Tuning a minibinder against a DUF2313 protein

The target is a DUF2313 domain-containing protein from Aerococcus.

Target sequence: MNEDLFLVDSEKFIERLLFAQTITQIENLEEVILADYPTTSDLALGLVECFYDLETEIHLPLIEKRIGEAFVQLYTLSRLTKIKLELSYRYVEGLSVNRELGLLVKELRNEGLIYHPLNHLLYALWSMTETVFDLSFPETIYAYARGLAPESPAEFRPSLG

Starting binder sequence: SRFSAEQIKIFKRLTRLTKLLIERLKASGDPDDKEILEEAEEIMAQLDEIGPKIAEQEREERQ

Computed backbone of the complex, before any changes:
């Protein structure tokens, strides 16, 4: 067996599946998220806040929270605008978060297409998580999504009806 | 075989993620996930074959 090819290919496969499970879990919590950001404009402002906080934050639990919040807001924008998040896109060197945030806001105001700024921000968040913070993006997002659920599997009691 | 630092990092991360995925698939119990669970368990079995090789390499490098 070629271990290098196995490791790389298996990592991509498992990441995509785990990410899909995280999206499903977030779908069940969309109403909670939308209670704080009732419009697409509010979601975009939330993203601006999250990316700003990620530039200055040094406490790991807060960094993990902001990463999760940013992802949930990107996902919710995807749902509200019906623009698909593409997990296959690779981060491109020189991508400017501020430029993409500005484009996102501009397109939302003008009812334009947000596919590129939305997915560029996703990949910027992914890259930042993995290269700046040395965190696993699927693991961080999954843990955040589990924290949104009212009851974790570890706290579940079978006698609860 | 000799593993690079990057391969060891991928191995450790992949092992963690695969275990997490298996745990979630078993907890959901959705029959539509049967083939995916089998693929994840096969990957885990192959990781279990690689793990001792990496452990042996790390022991040799500490000397």
């Amino acid at each position: 067996m070629n271990e290098d090819l196995f490791l790389v290919d298996s990592e991509k496969f498992i990441e995509r599946l785990l990410f899909a499970q995280t999206i499903t879990q977030i779908e069940n919590l969309e109403e909670v998220i939308l209670a704080d950001y009732p419009t697409t404009s509010d979601l975009a402002l939330g993203l601006v806040e999250c990316f700003y906080d990620l530039e200055t934050e040094i406490h790991l639990p807060l960094i993990e929270k902001r990463i999760g919040e940013a992802f949930v807001q990107l996902y919710t924008l995807s749902r509200l605008t019906k623009i698909k998040l593409e997990l296959s896109y690779r981060y491109v060197e020189g991508l400017s978060v501020n430029r993409e945030l500005g484009l996102l806001v501009k397109e939302l105001r003008n009812e334009g297409l947000i596919y590129h700024p939305l997915n560029h921000l996703l990949y910027a968040l992914w890259s930042m998580t993995e290269t700046v913070f040395d965190l696993s993006f699927p693991e961080t997002i999954y843990a955040y999504a589990r924290g949104l659920a009212p009851e974790s599997p570890a706290e579940f009691r079978p006698s609860l009806g | 075989s000799r593993f690079s630092a990057e391969q060891i990092k991928i191995f450790k991360r992949l092992t963690r993620l695969t275990k997490l995925l298996i745990e979630r698939l078993k907890a959901s119990g959705d029959p539509d996930d049967k083939e995916i669970l089998e693929e994840a368990e096969e990957i885990m079995a192959q990781l279990d074959e690689i793990g001792p090789k990496i452990a042996e390499q790390e022991r040799e490098e500490r000397q």

All structures and changes in binding described here are predictions, not laboratory measurements.

What does L21V do? Leu21, in the binder's first helix, rests against target Leu17.

Result: Computed binding goes up, and this candidate becomes the running best. Val21 touches both Leu17 and Leu18 of the target, and binder Thr18 now meets target Ile14. The shorter side chain may let the helix settle more closely onto this hydrophobic patch.

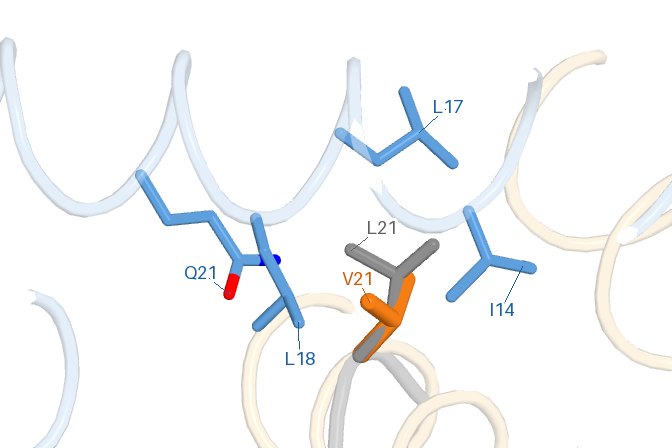
L21V beside target Ile14, Leu17, Leu18 and Gln21, with the old side chain in gray, the new one in orange and target residues in blue. Each close-up shows one of several predicted models, with close polar atoms joined by dashes; the text goes by what most predictions agree on, which may be fewer bonds.

How does Q7K+I43F fare? The binder's Gln7, in the first helix, hydrogen-bonds to target Asp4 and touches Leu7. Its Ile43, in the second, lies against target Phe6, Ser10, Phe13 and Ile14.

Result: The calculation strongly disfavors the pair and finds no reliable bound arrangement. A phenyl ring may be too bulky for the enclosed site at 43, though this candidate alone cannot separate the substitutions.

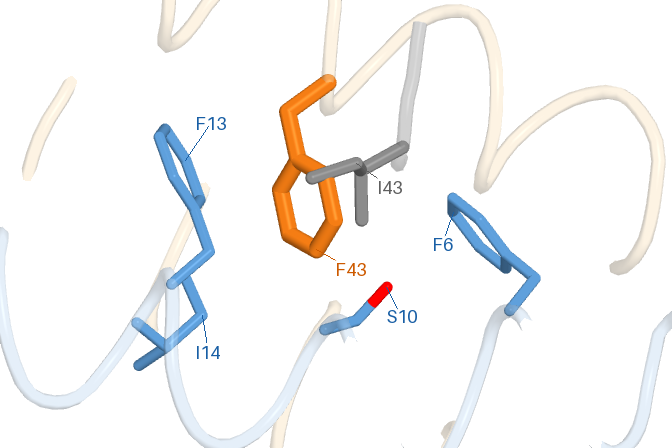
I43F with target Phe6, Ser10, Phe13 and Ile14.

What about L14S+E39I? Binder Leu14, midway along the first helix, contacts target Leu7, Ser10, Glu11 and Ile14. Binder Glu39, in the second helix, leans on target Phe13.

Result: Computed binding drops sharply. Ile39 keeps the Phe13 contact, but Ser14 only grazes the target, and binder Ile43 loses target Ile14. A small polar residue at 14 probably leaves a central hydrophobic space unfilled.

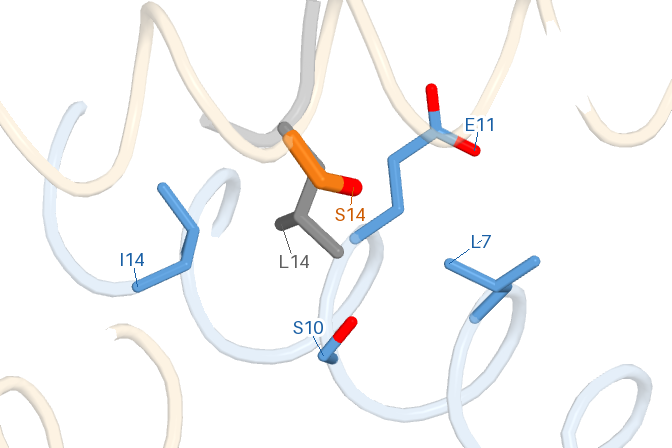
L14S with target Leu7, Ser10, Glu11 and Ile14.

What happens with I43E+L47A? These binder residues lie a turn apart and both touch target Phe6, with Ile43 also reaching Ser10, Phe13 and Ile14.

Result: This candidate scores far below the running best, with no dependable model of the complex. Burying a carboxylate among nonpolar groups is costly, and alanine offers Phe6 less surface, so either could be responsible.

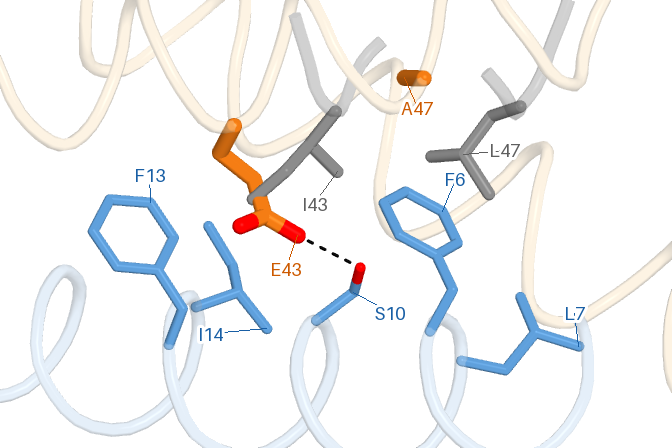
I43E+L47A with target Phe6, Leu7, Ser10, Phe13 and Ile14.

How does L47I compare? It moves the branch point of a binder side chain that touches target Phe6.

Result: Predicted binding is essentially unchanged, and Leu47 stays. Ile47 still meets Phe6, suggesting that either hydrophobic shape serves.

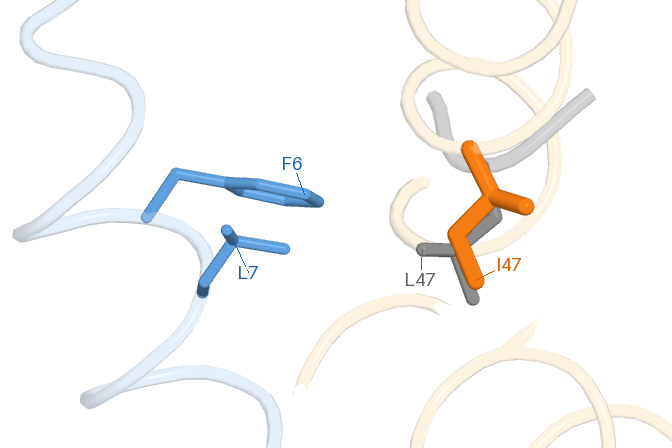
L47I with target Phe6 and Leu7.

What comes of Q7K+R13K? Binder Gln7 contacts target Asp4 and Leu7. Binder Arg13, also in the first helix, forms salt bridges with target Glu11 and Glu130 and touches Ser136.

Result: The calculation shows no real preference, so neither is kept. Lys7 pairs with Asp4, and Lys13 with Glu11 and Glu15, so positive charge still faces the target's acids. Since Q7K is tolerated here, I43F is the likelier cause of the Q7K+I43F result.

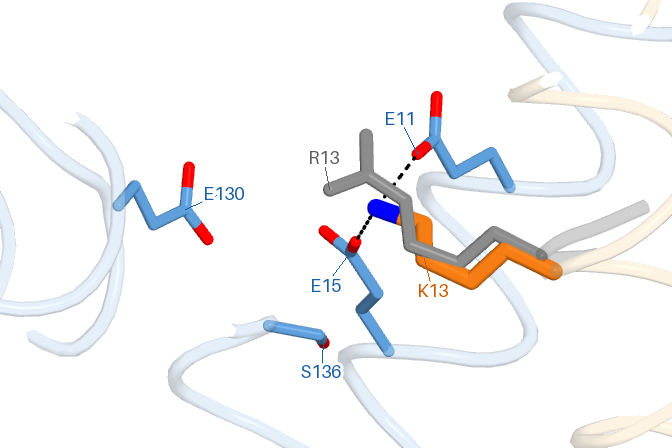
R13K with target Glu11, Glu15, Glu130 and Ser136.

Where does F3V+L25K lead? Phe3, in the binder's opening loop, lies against target Glu3. Leu25, late in its first helix, only brushes target Gln21.

Result: The pair is predicted to impair binding severely, and no trustworthy pose emerges. The sparse original contacts do not explain so large an effect.

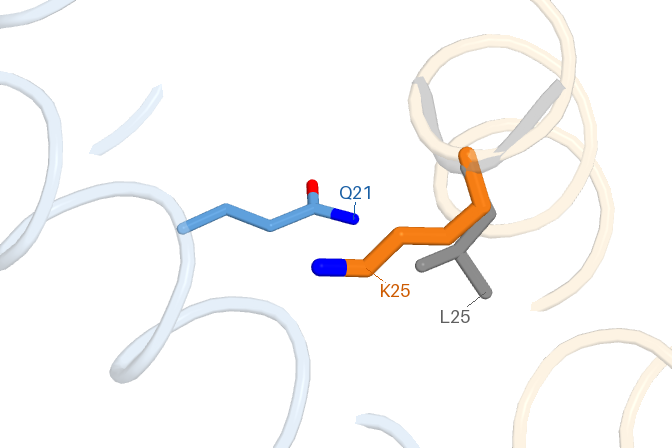
L25K near target Gln21, with the variant laid onto the earlier design's pose.

And F3L by itself? The ring of binder Phe3 touches only target Glu3.

Result: Computed binding holds about level, and Phe3 remains. Leu3 makes the same contact, so an aromatic ring seems unnecessary there.

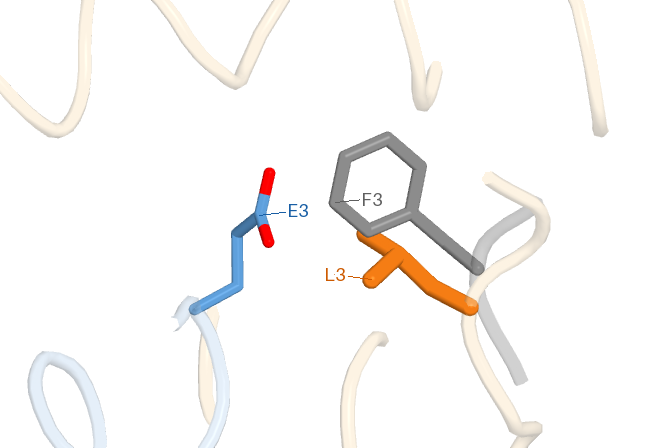
F3L beside target Glu3.

What is the effect of I10V? Ile10, in the binder's first helix, rests on target Leu7.

Result: The candidate scores about even with the running best and is set aside. Val10 scarcely reaches target Leu7 or Glu11, which suggests that isoleucine's packing contributes little.

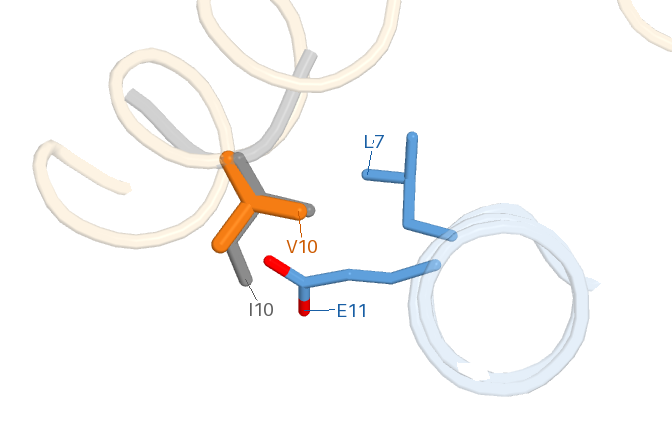
I10V with target Leu7 and Glu11.

How does R24N do? Binder Arg24, late in the first helix, touches target Gln21 and sits near the like-charged Arg146.

Result: There is no appreciable change in predicted binding, so Arg24 stays. Asn24 removes the like-charge pairing and hydrogen-bonds to target Gln21 and Tyr142. Such bonds may simply replace ones to water, and the loss of a salt bridge between binder Lys9 and target Asp134 may offset any gain.

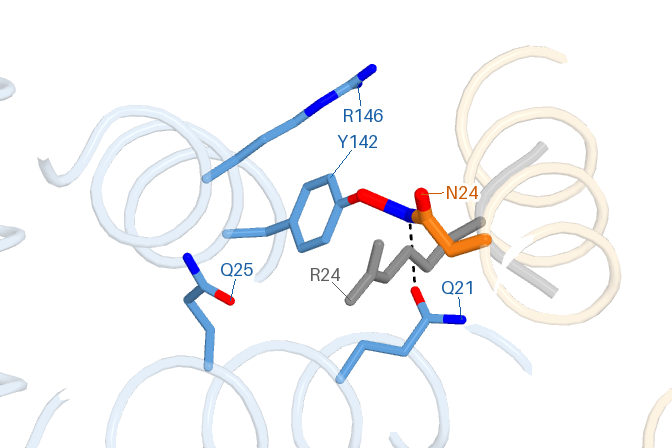
R24N with target Gln21, Tyr142 and Arg146.

What follows from R13Y+I43L? Binder Arg13 pairs with target Glu11 and Glu130 and touches Ser136, while binder Ile43 sits among target Phe6, Ser10, Phe13 and Ile14.

Result: Computed binding goes down steeply. Leu43 keeps the same neighbors, but Tyr13 retains only Ser136, and the bridge from binder Lys9 to target Asp134 also disappears. Losing positive charge beside the acids is a plausible cause, though leucine may also fit less well.

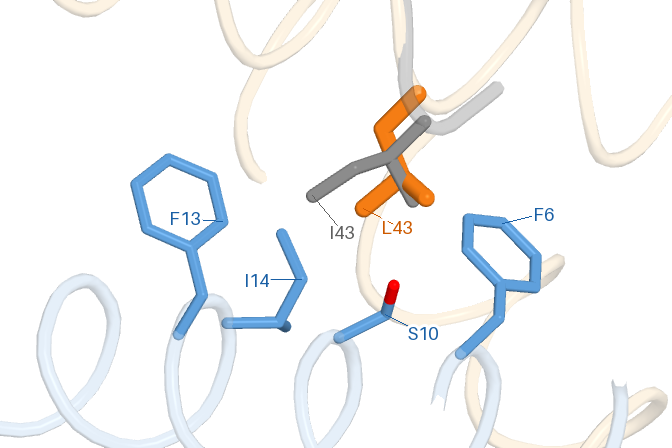
I43L with target Phe6, Ser10, Phe13 and Ile14.

What does I10R+P52A bring? Binder Ile10 touches target Leu7, and Pro52, in the binder's second helix, has no consistent contact with the target.

Result: The calculation favors this candidate, and both substitutions enter the running best. Arg10 lies along target Leu7 and Val8 and forms a salt bridge with Glu11, adding charge pairing to nonpolar contact. Ala52 stays clear of the target, but replacing proline may steady the helix, so the credit cannot be divided.

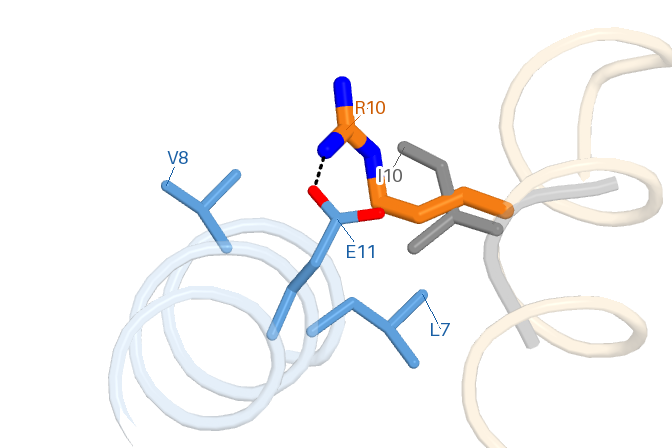
I10R with target Leu7, Val8 and Glu11.

How is L14H+A40M received? Binder Leu14 sits among target Leu7, Ser10, Glu11 and Ile14. Ala40, in the binder's second helix, just skims target Phe13 and Ile14.

Result: It scores far below the running best, and its bound position is uncertain. Histidine brings a polar ring into a largely hydrophobic site, and methionine may crowd the space at 40. Either could disrupt the fit.

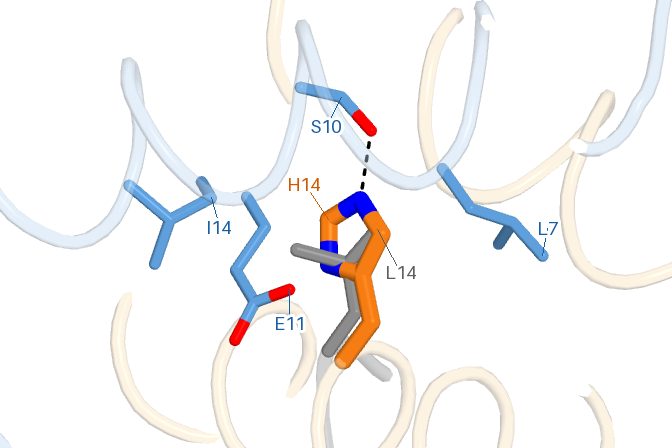
L14H with target Leu7, Ser10, Glu11 and Ile14.

What about Q46F+I50L? In the binder's second helix, Gln46 touches target Met1 and Phe6, and Ile50 touches target Glu3 and Phe6.

Result: The pair is predicted to impair binding. Phe46 keeps only Phe6 and Leu50 only Glu3, while binder Arg10 loses target Leu7. The new shapes appear to cover the start of the target chain less well.

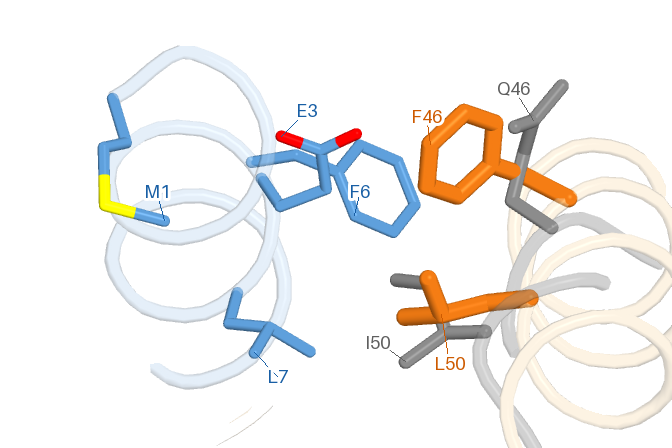
Q46F+I50L with target Met1, Glu3, Phe6 and Leu7.

How does L14N+R16H turn out? Binder Leu14 contacts target Leu7, Ser10, Glu11 and Ile14. Nearby in the first helix, binder Arg16 forms a salt bridge with target Glu139.

Result: Computed binding goes down. Asn14 hydrogen-bonds to target Ser10 and the backbone of Leu7 but no longer reaches Ile14, and His16 holds Glu139 through a hydrogen bond. These bonds apparently do not repay the lost packing and charge pairing.

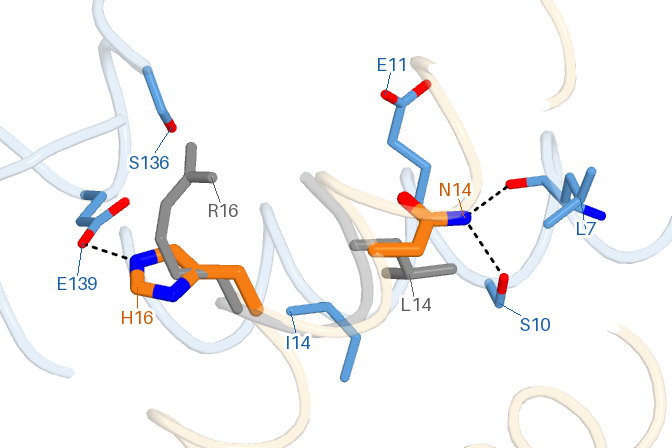
L14N+R16H with target Leu7, Ser10, Glu11, Ile14 and Glu139.

What does L17M+L25Y do? In the binder's first helix, Leu17 touches target Leu18 and Glu139, while Leu25 hardly reaches target Gln21.

Result: This pair is predicted to improve binding and becomes the running best. Met17 keeps those contacts and adds target Glu15 and Pro138. Tyr25 lies against target Leu17 and Gln21 and hydrogen-bonds to the latter. Both longer side chains cover more of the target, so either or both may help.

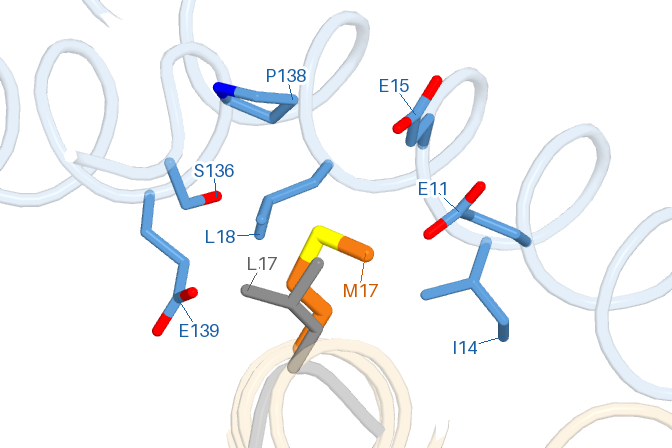
L17M with target Glu15, Leu18, Pro138 and Glu139.

What happens with Q7M+R24H? Binder Gln7 hydrogen-bonds to target Asp4, and binder Arg24 touches target Gln21 and the like-charged Arg146.

Result: Computed binding barely moves, and the pair is not adopted. Met7 rests on target Glu3 and Asp4, and His24 touches only Gln21. Both positions again look tolerant.

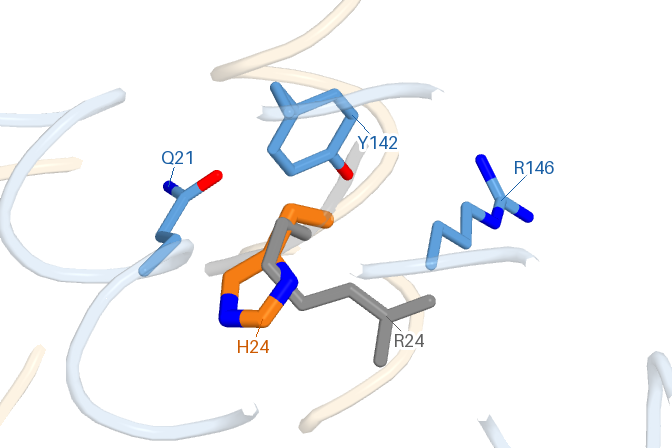
R24H with target Gln21, Tyr142 and Arg146.

How does R13K fare alone? Binder Arg13 now forms salt bridges with target Glu11, Glu15 and Glu130 and hydrogen-bonds to Ser136.

Result: The calculation rates it about equal, and Arg13 is retained. Lys13 loses the hydrogen bond but keeps the salt bridges, suggesting that charge matters more than the group carrying it.

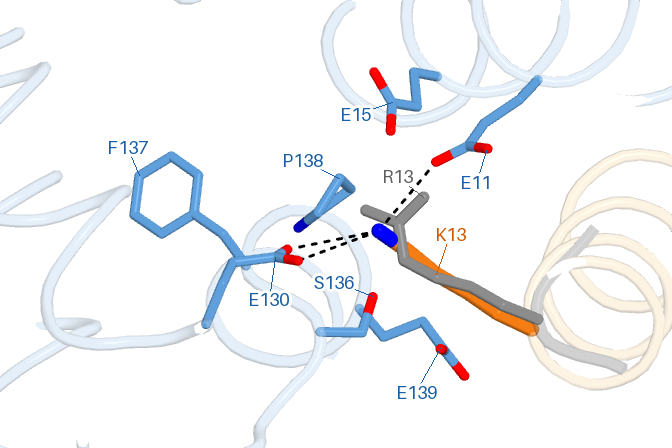
R13K with target Glu11, Glu15, Glu130 and Ser136.

The best design overall carries L21V+I10R+P52A+L17M+L25Y. It scores far above the starting binder, and its interface is predicted with confidence.

Final binder sequence: SRFSAEQIKRFKRLTRMTKLVIERYKASGDPDDKEILEEAEEIMAQLDEIGAKIAEQEREERQ

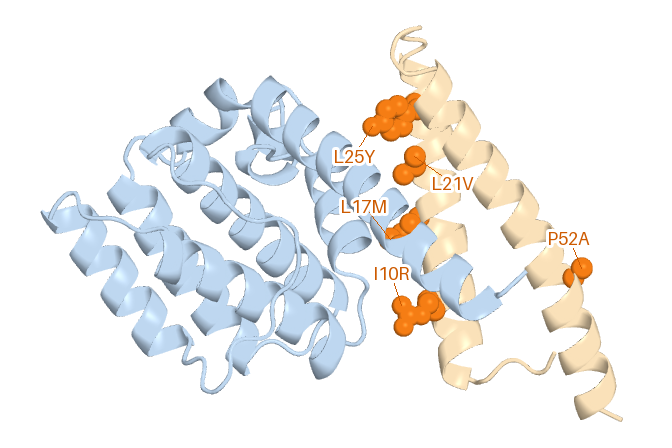
The final complex, with the target in pale blue, the binder in pale orange and side chains that differ from the start as orange spheres.

What does this target want from a binder? The predictions favor close hydrophobic packing along its Phe6, Leu7, Phe13, Ile14, Leu17 and Leu18. Binder Leu14 and Ile43 appear to anchor this contact: every candidate replacing either scores lower, although each also carries a second substitution. Valine is favored over leucine at binder position 21, the only gain traced to a single substitution. Met17 and Tyr25 together extend the contact, and leucine or isoleucine suits position 47.

Beside that strip, the predictions favor positive binder side chains facing the target's acids: Arg10 toward Glu11 (introduced together with Ala52), arginine or lysine at 13 toward Glu11, Glu15 and Glu130, and Arg16 toward Glu139. Binder positions 3, 7 and 24 accept some variation without computed gain.

On this evidence, avoid polar residues at binder position 14, a ring or a charge at 43, and loss of positive charge at 13. The pairs F3V+L25K and Q46F+I50L are also disfavored, and added hydrogen bonds do not by themselves raise predicted binding.